The binder covers a patch of strands, helices and loops on the allosteric (dimerisation) domain of 2-isopropylmalate synthase LeuA from Opitutae. Exposed hydrophobic side chains lie here among charged ones. The binder is a nanobody with three recognition loops, CDR1 to CDR3. None of these designs has been made or assayed; all structures and outcomes are computed.

Target sequence: MNKYLKGEESAIELIAYRVTVSDQVDLGRIVSEASVQIKVGDTVHHTVAEASGPVDALNEALNKAIAPVFPEIKDVRLRDFKVRILENKQGTDAIIRVHIESTDGDSIWGTVGASDNIIAAAWEALLDSVEYKIQLSRS

Starting nanobody: EVQLVESGGGLVQTGGSLRLSCTASGSLSRFVFMGWYRQVPGTQYELVAGIDDDGNTVYEDSVKGRFTISRDNAKNTLYLQMNSLKPEDTGMYYCAGQHPSSFAESWGQGTQVTVSS

Predicted starting complex, target first:
């Protein structure tokens, strides 16, 4: 199935995201914090989450923002996460390609993000995965 | 849980070199992507150099040609060779690895690099 959004509008609109990494000195560990602003219909959702890594924190913040409106995304689980760095011999700048394979127990689908920034690539794939599930549930 | 420990940071003069090491408590082959990240005070962290499980590499534009990422799977160690260092390379450097079956990442505690003019 094509990962493109169906119809004339997507279910969610990304406004902004931010990720920071900090040292939790008292706990002796690194913590990532993500902030996500997502528009659903006329309502803007602004959520924050902490996790062990940037992509994990972004996923948590995204889910927090949209699960109240689209509870079906709670069924989505990660099956596989792959990263490939694409570099040609002509000296073109490297591009990071992230493949995410997801399942809801009934379907399996893949999404791809690409960027010179691994976080941006992962985010693209992650957002498309959620959008795909939402559109699938509308069918 | 795989632990990562960085070493090799320190104070160095402009134009100097440092080699950072990141030793894992388990196999590096468990990570689908590993990277060196840096945080300049008051800013977000940025990927300085990355390596995938096939050995392909990526570098931030500002370090290209000066820094080299590599790994030694037999020693479970990731390296960052930093040459021609500049004051703007000053920052806390972290080693991190992305796990294959979750969004979780393993991070080290960081090692400070300070480049004096």
């Amino acid at each position: 199935m094509n990962k493109y959004l169906k119809g004339e509008e997507s279910a969610i609109e990304l406004i902004a995201y931010r990720v920071t990494v900090s040292d939790q000195v008292d706990l002796g560990r690194i913590v990532s914090e993500a902030s996500v602003q997502i528009k659903v219909g006329d309502t803007v959702h602004h959520t924050v989450a902490e996790a062990s890594g940037p992509v994990d924190a972004l996923n948590e913040a995204l889910n927090k923002a949209i699960a109240p409106v689209f509870p079906e995304i709670k069924d989505v689980r990660l099956r596989d996460f792959k990263v490939r760095i694409l570099e040609n011999k002509q000296g073109t700048d490297a591009i990071i390609r992230v493949h995410i394979e997801s399942t809801d127990g009934d379907s399996i689908w893949g999404t791809v993000g690409a960027s010179d920034n691994i976080i941006a690539a992962a985010w693209e794939a992650l957002l498309d995965s959620v959008e795909y599930k939402i559109q699938l549930s509308r069918s | 849980e795989v632990q990562l420990v960085e070493s090799g940071g320190g104070l160095v003069q402009t134009g100097g070199s440092l080699r950072l090491s990141c030793t894992a408590s388990g196999s590096l082959s468990r990570f689908v992507f590993m990277g060196w990240y840096r945080q300049v005070p008051g800013t977000q962290y940025e990927l300085v150099a990355g390596i995938d499980d096939d050995g392909n590499t990526v570098y931030e534009d500002s370090v290209k040609g000066r820094f080299t990422i590599s790994r030694d799977n037999a020693k479970n160690t990731l390296y960052l060779q930093m040459n021609s260092l500049k004051p703007e390379d000053t920052g806390m450097y972290y080693c991190a690895g992305q796990h294959p079956s979750s969004f979780a990442e393993s991070w080290g505690q960081g090692t400070q690099v300070t480049v004096s003019s």

Residues are numbered sequentially along each chain, not by an antibody scheme. Each variant edits the parent sequence, meaning the best nanobody so far, and is compared with it.

Q: What follows from Asn56 to Leu in CDR2, with His99 to Trp and Ala104 to His in CDR3?

A: Predicted affinity is about the same, so the parent sequence stays. Leu56 rests against target Ile85 as Asn56 did. Trp99 loses a faint contact with target Phe81, and His104 only grazes target Ser52. Binder Ser101 gains a hydrogen bond to target Asp80 while binder Pro100 loses its backbone bond to target Phe81, changes that may offset each other.

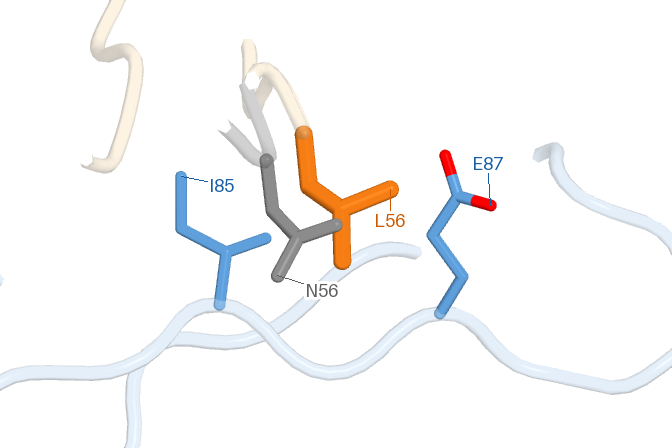
Asn56 to Leu near target Ile85 and Glu87, with the old side chain gray, the new one orange and target residues blue. In every panel, a dashed line is a polar contact in that particular model; the description keeps to bonds found in a majority of the models.

Q: How does the binder respond to Phe33 to Arg in CDR1, with Asp52 to Tyr and Val58 to Leu in CDR2?

A: These edits are predicted to weaken binding greatly and are dropped. The variant cannot be placed reliably on the target. All the original residues touch target Ile85: Phe33 also meets target Val83, Ile96 and Ile118, Asp52 hydrogen-bonds to the Ile85 backbone, and Val58 reaches target Ala94 and Ile96. A charged arginine seems ill suited to this hydrophobic cluster, though any of the edits could contribute.

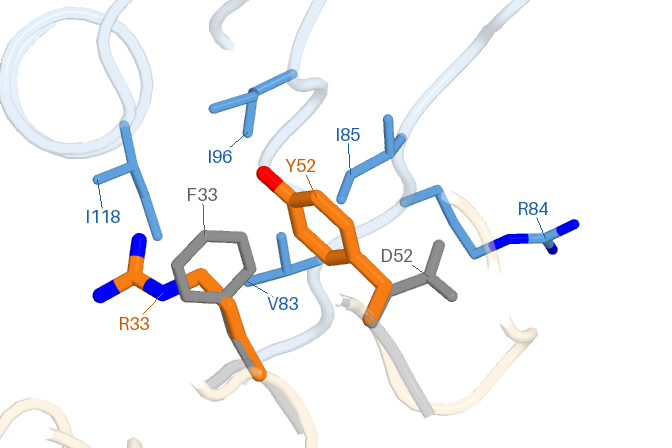
Phe33 to Arg and Asp52 to Tyr, laid onto the parent's pose near target Val83, Arg84, Ile85, Ile96 and Ile118.

Q: What about Asn56 to Gly together with Phe103 to Met in CDR3?

A: The variant is a poorer predicted binder and is set aside. Gly56 gives up most of the contact with target Ile85. Phe103 lies among target Val55, Asp56, Asn59, Leu78, Phe81, Ile100 and Leu126, and methionine reaches all but Ile100. A flexible chain may fill this pocket less well than a ring, but the edits are not separated here.

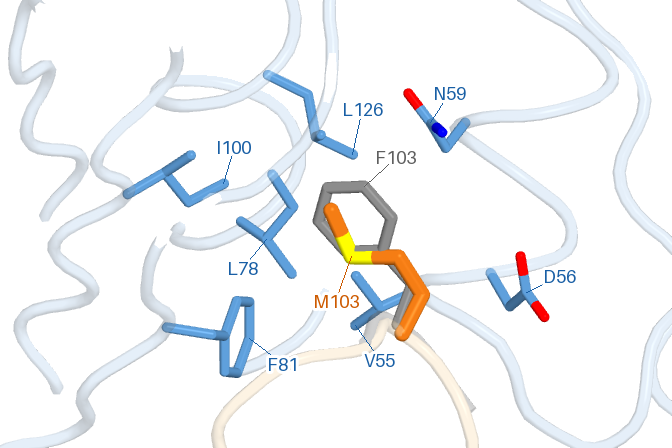
Phe103 to Met among target Val55, Asp56, Asn59, Leu78, Phe81, Ile100 and Leu126.

Q: What is the effect of Phe33 to Trp with Ser102 to Met in CDR3?

A: The pair is expected to reduce affinity sharply and is not kept. No dependable pose emerges. Tryptophan may be too large for the space Phe33 occupies by target Val83 and Ile85, or methionine may crowd the spot where Ser102 just brushes target Leu78.

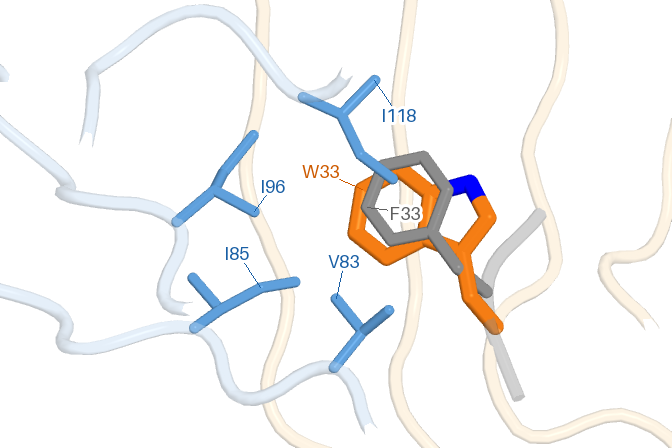
Phe33 to Trp beside target Val83, Ile85, Ile96 and Ile118.

Q: What does Gln98 to Gly in CDR3 do alone?

A: Predicted affinity is lower, and Gln98 stays. Glutamine lies against target Phe81, whereas the glycine variant's position on the target is uncertain. Removing the side chain presumably costs that packing and may loosen the loop.

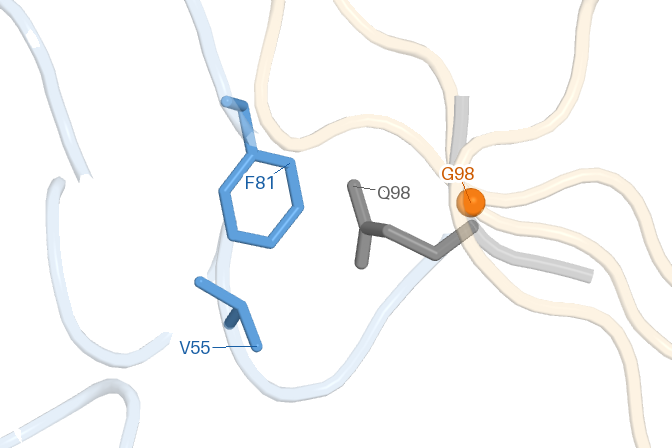
Gln98 to Gly near target Val55 and Phe81.

Q: What does Glu105 to Met in CDR3 do alone?

A: It is predicted to strengthen binding greatly, and the variant becomes the parent sequence. Glu105 packs only against target Gly53. Met105 adds target Pro54, and its backbone hydrogen-bonds to target Ser52. An uncharged, unbranched chain plausibly settles here more easily than a carboxylate, which prefers water. Elsewhere, framework Tyr45 gains contact with target Ser22 and Ile30, and binder Asn56 bonds to the backbone of target Ile85, although binder Phe33 and Trp107 give up some packing.

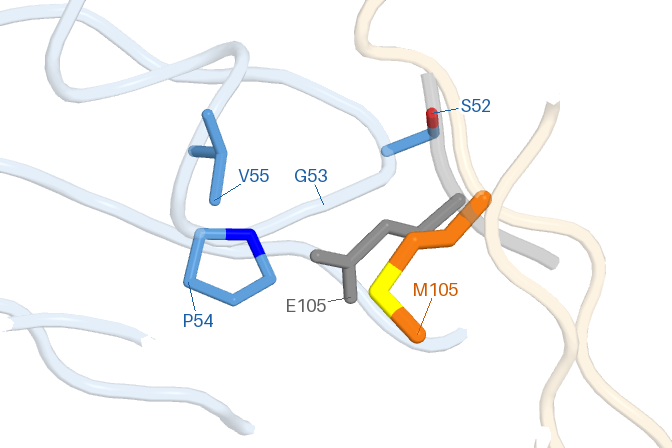
Glu105 to Met beside target Ser52, Gly53, Pro54 and Val55.

Q: How do Ile51 to Val and Asp54 to Asn in CDR2 fare with Met105 to Ile?

A: The result is a much poorer predicted binder, so none is retained. Val51 skims target Ile85 as before. Neutral Asn54 loses the salt bridge to target Arg84, and Ile105 still covers target Gly53 and Pro54 but lacks the backbone bond to target Ser52. Either loss could matter, and branching near the backbone may make isoleucine an awkward substitute for methionine.

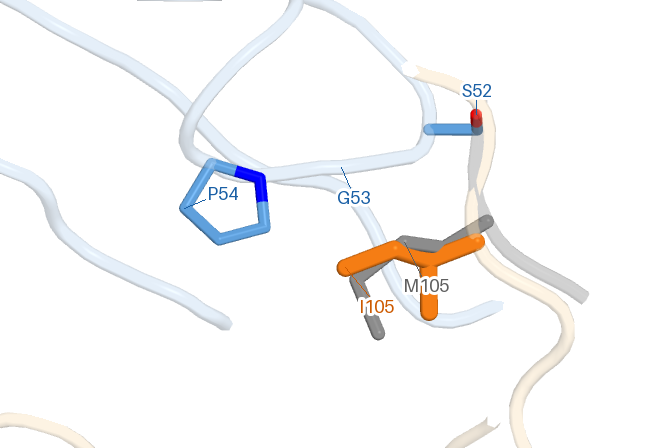
Met105 to Ile beside target Ser52, Gly53 and Pro54.

Q: What happens when Asn56 to Gly is paired with Pro100 to Ser in CDR3?

A: Predicted affinity is higher, and both edits enter the parent sequence. The contacts explain little: Gly56 loses the hydrogen bond and most of the packing with target Ile85, while Ser100 keeps proline's backbone bond to target Phe81. Binder Val32 gains contact with target Val83, and binder Asp54 trades its salt bridge to target Arg84 for packing. Freer backbones may let the loops settle. Since Gly56 is tolerated here, suspicion for its earlier setback shifts toward Phe103 to Met.

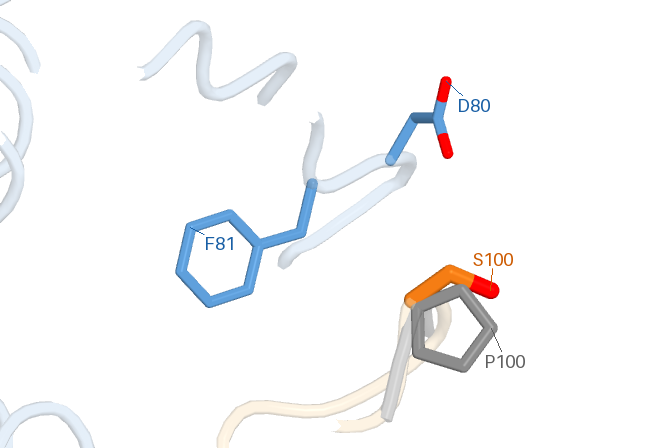
Pro100 to Ser near target Asp80 and Phe81.

Q: What comes of Val32 to Leu in CDR1, with Ile51 to Arg and Ser102 to Ala?

A: They are expected to reduce affinity substantially and are discarded. The model finds no convincing placement. Val32 sits against target Phe81, Lys82 and Val83, where leucine may be too long. Ile51 and Ser102 hardly reach the target, but position 51 usually faces a nanobody's core, so arginine could disturb the loop's support.

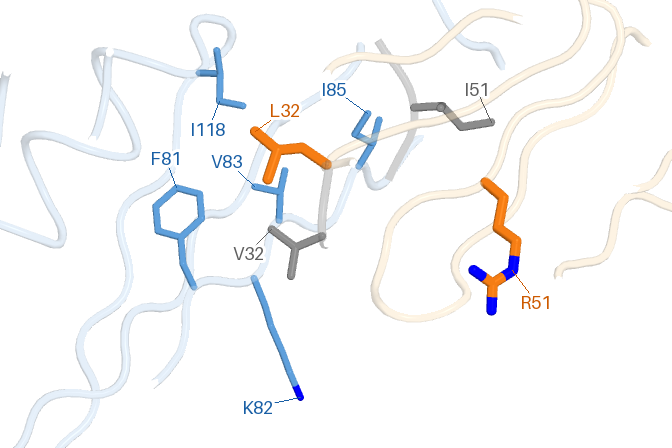
Val32 to Leu and Ile51 to Arg near target Phe81, Lys82, Val83, Ile85 and Ile118.

Q: How does Val32 to Ala fare with Ser101 to Arg and Ala104 to Ser in CDR3?

A: This set is expected to enhance affinity and is carried forward whole. Ser101 only brushes target Leu78, whereas Arg101 forms a salt bridge with target Asp80. Ala32 retains contact only with target Phe81, Ser104 stays marginal, and binder Phe103 no longer reaches target Ile100. The new charge pair is an appealing explanation, though no variant isolates it.

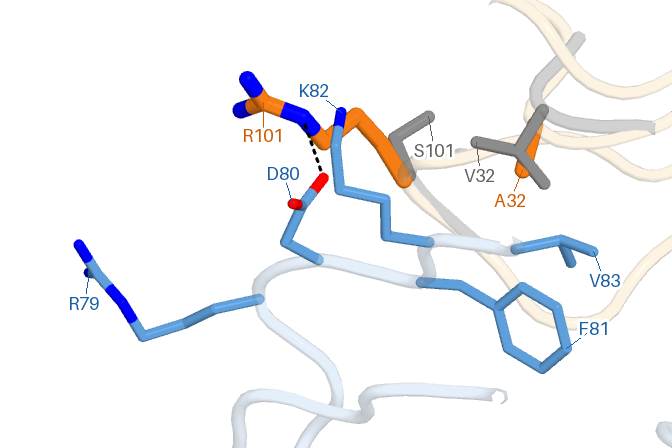
Val32 to Ala and Ser101 to Arg along target Arg79, Asp80, Phe81, Lys82 and Val83.

Q: What results from Phe33 to Tyr with Ser102 to Tyr?

A: Predicted affinity is far lower, and the parent sequence stands. Tyr33 has no lasting contact where phenylalanine met target Val83, Ile85 and Ile118. Tyr102 leaves target Leu78 for target Thr111 and Tyr132, outside the usual site, and binder Tyr45 and Val58 lose contacts too. The binder appears to shift, perhaps because of a hydroxyl in the hydrophobic cluster or the bulk at 102.

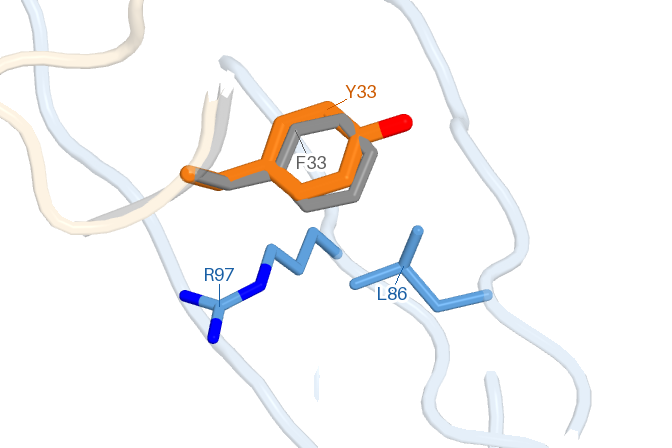
Phe33 to Tyr, with the old binder laid onto the new pose near target Leu86 and Arg97.

Q: What do Asp53 to Thr and Thr57 to Asp do in CDR2?

A: Predicted binding is essentially unchanged, and neither is adopted. Thr53 forfeits the salt bridge that Asp53 makes with target Arg84 in this parent, while Asp57 remains at the fringe of target Ile85 and Ala94. The bridge may be dispensable because binder Asp54 also pairs with that arginine.

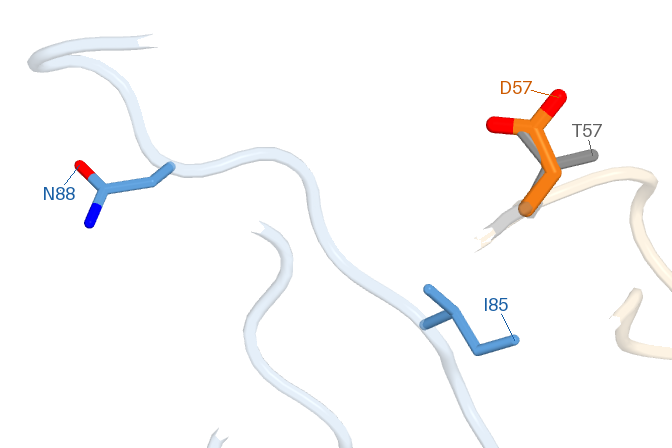
Thr57 to Asp near target Ile85 and Asn88.

Q: What follows from Ser100 to Met, Ser104 to Leu and Met105 to Gln, all in CDR3?

A: Together they are predicted to weaken binding severely and are left behind. The complex has no trustworthy pose. In the parent, Ser100 and Met105 make backbone bonds to target Phe81 and Ser52 respectively, with Ser104 close to target Ser52 and Asp56. Larger side chains could displace the loop, and glutamine puts a polar group where methionine was favored.

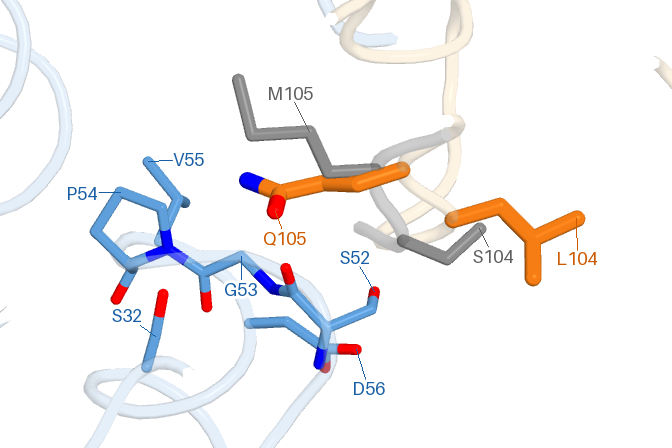
Met105 to Gln and Ser104 to Leu, laid onto the parent's pose near target Ser52, Gly53, Pro54, Val55 and Asp56.

Q: How does the binder take Gln98 to Glu, His99 to Asp and Phe103 to Met?

A: It becomes a poorer predicted binder, so the edits are not kept. Glu98 holds target Phe81 and adds target Val55, Asp99 stays peripheral, and Met103 loses target Leu126. New framework hydrogen bonds to target Asp23 evidently do not compensate. Both the missing ring and the added negative charge near target Asp56 and Asp80 are plausible causes.

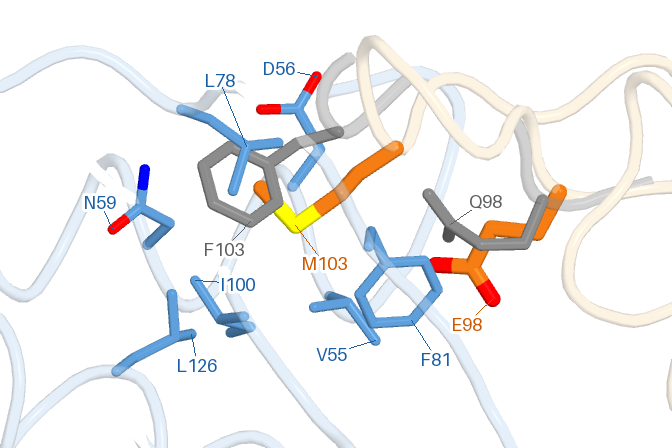
Phe103 to Met and Gln98 to Glu near target Val55, Asp56, Asn59, Leu78, Phe81, Ile100 and Leu126.

Q: What does Asp54 to Glu do alone?

A: It leaves predicted affinity about level, and Asp54 stays. Both acids pack against target Arg84 and form a salt bridge with it. The long, flexible arginine can presumably accommodate either length.

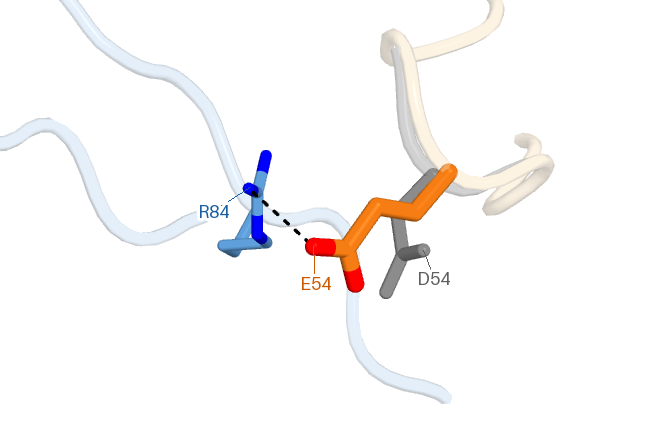
Asp54 to Glu beside target Arg84.

Q: What about Ile51 to Trp, Thr57 to Ala and Gln98 to Lys?

A: A large drop in affinity is predicted, and the parent sequence is retained. No reliable arrangement is found. Ile51 and Thr57 make only glancing contact with target Ile85, while Gln98 rests on target Phe81. Tryptophan might overfill the space beneath CDR2, or lysine might bury a charge against the target's ring.

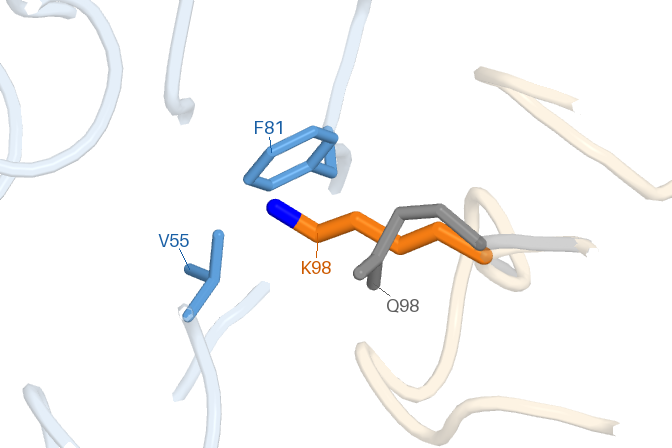
Gln98 to Lys, laid onto the parent's pose near target Val55 and Phe81.

Q: What is the effect of Asp53 to Ile with Val58 to Phe?

A: The variant is a comparable predicted binder and does not replace the parent. Position 53 again loses its bridge to target Arg84 with little apparent cost. Phe58 keeps valine's packing on target Ile85 and Ile96 but not Ala94, suggesting room for a larger hydrophobic group without a clear reward.

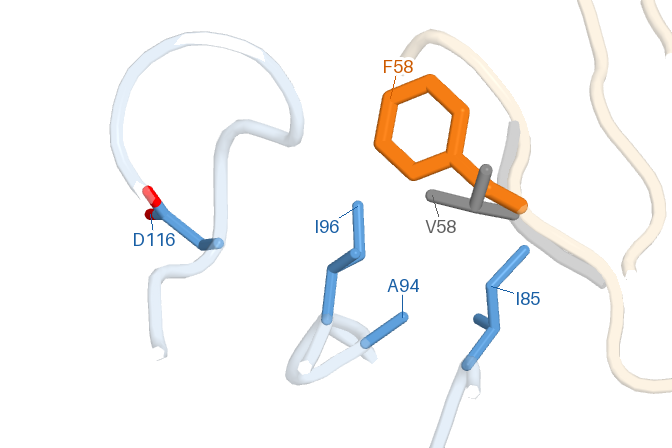
Val58 to Phe near target Ile85, Ala94, Ile96 and Asp116.

Q: What comes of Asp52 to Glu, Thr57 to Ser and Ser100 to Ala?

A: These edits are expected to reduce affinity steeply and are dropped. The variant's pose is unresolved. Asp52 packs against target Val83 and Ile85 and bonds to the Ile85 backbone, a geometry that longer glutamate may miss. Thr57 is peripheral and Ser100 bonds to target Phe81 through its backbone, but either could also shape its loop.

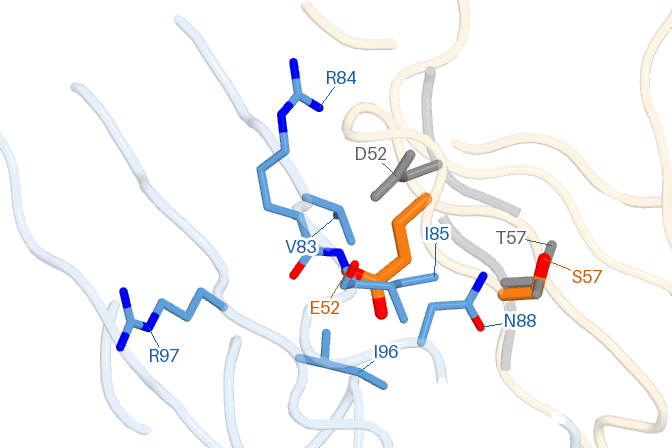
Asp52 to Glu and Thr57 to Ser, laid onto the parent's pose near target Val83, Arg84, Ile85, Asn88, Ile96 and Arg97.

The best design carries Val32 to Ala, Asn56 to Gly, Pro100 to Ser, Ser101 to Arg, Ala104 to Ser and Glu105 to Met. It is a far better predicted binder than the start, with a confidently modelled interface.

Final nanobody: EVQLVESGGGLVQTGGSLRLSCTASGSLSRFAFMGWYRQVPGTQYELVAGIDDDGGTVYEDSVKGRFTISRDNAKNTLYLQMNSLKPEDTGMYYCAGQHSRSFSMSWGQGTQVTVSS

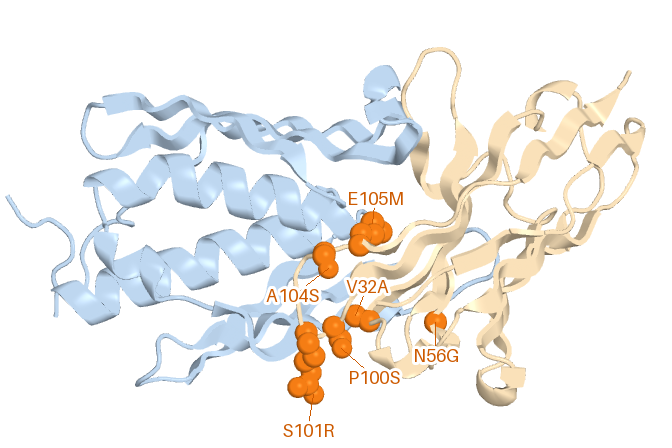
The whole final complex, with the target pale blue, the binder pale orange and side chains that differ from the start as orange spheres.

The predictions favor a binder that follows the target strand from Asp80 to Ile85 and covers the hydrophobic surfaces beside it. Binder Phe33 and a hydrophobic residue at 58 cover target Ile85 and its neighbors, while binder Phe103 fills the pocket around target Val55, Leu78, Phe81 and Leu126. Binder Gln98 rests on target Phe81, and framework Tyr45, Tyr94 and Trp107 gather around target Ile30. The clearest single gain in predicted affinity comes from methionine at binder position 105, beside target Ser52 and Gly53.

Among polar contacts, the predictions favor short Asp52 and the backbone of position 100 for hydrogen bonds to the target strand, Arg101 opposite target Asp80, and either acid at 54 opposite target Arg84. Binder positions 53 and 56 are more permissive. They disfavor glycine at 98 and, with the caution that these edits came in groups, replacing either Phe33 or Phe103, enlarging residue 52, or adding bulk at 51 or 102.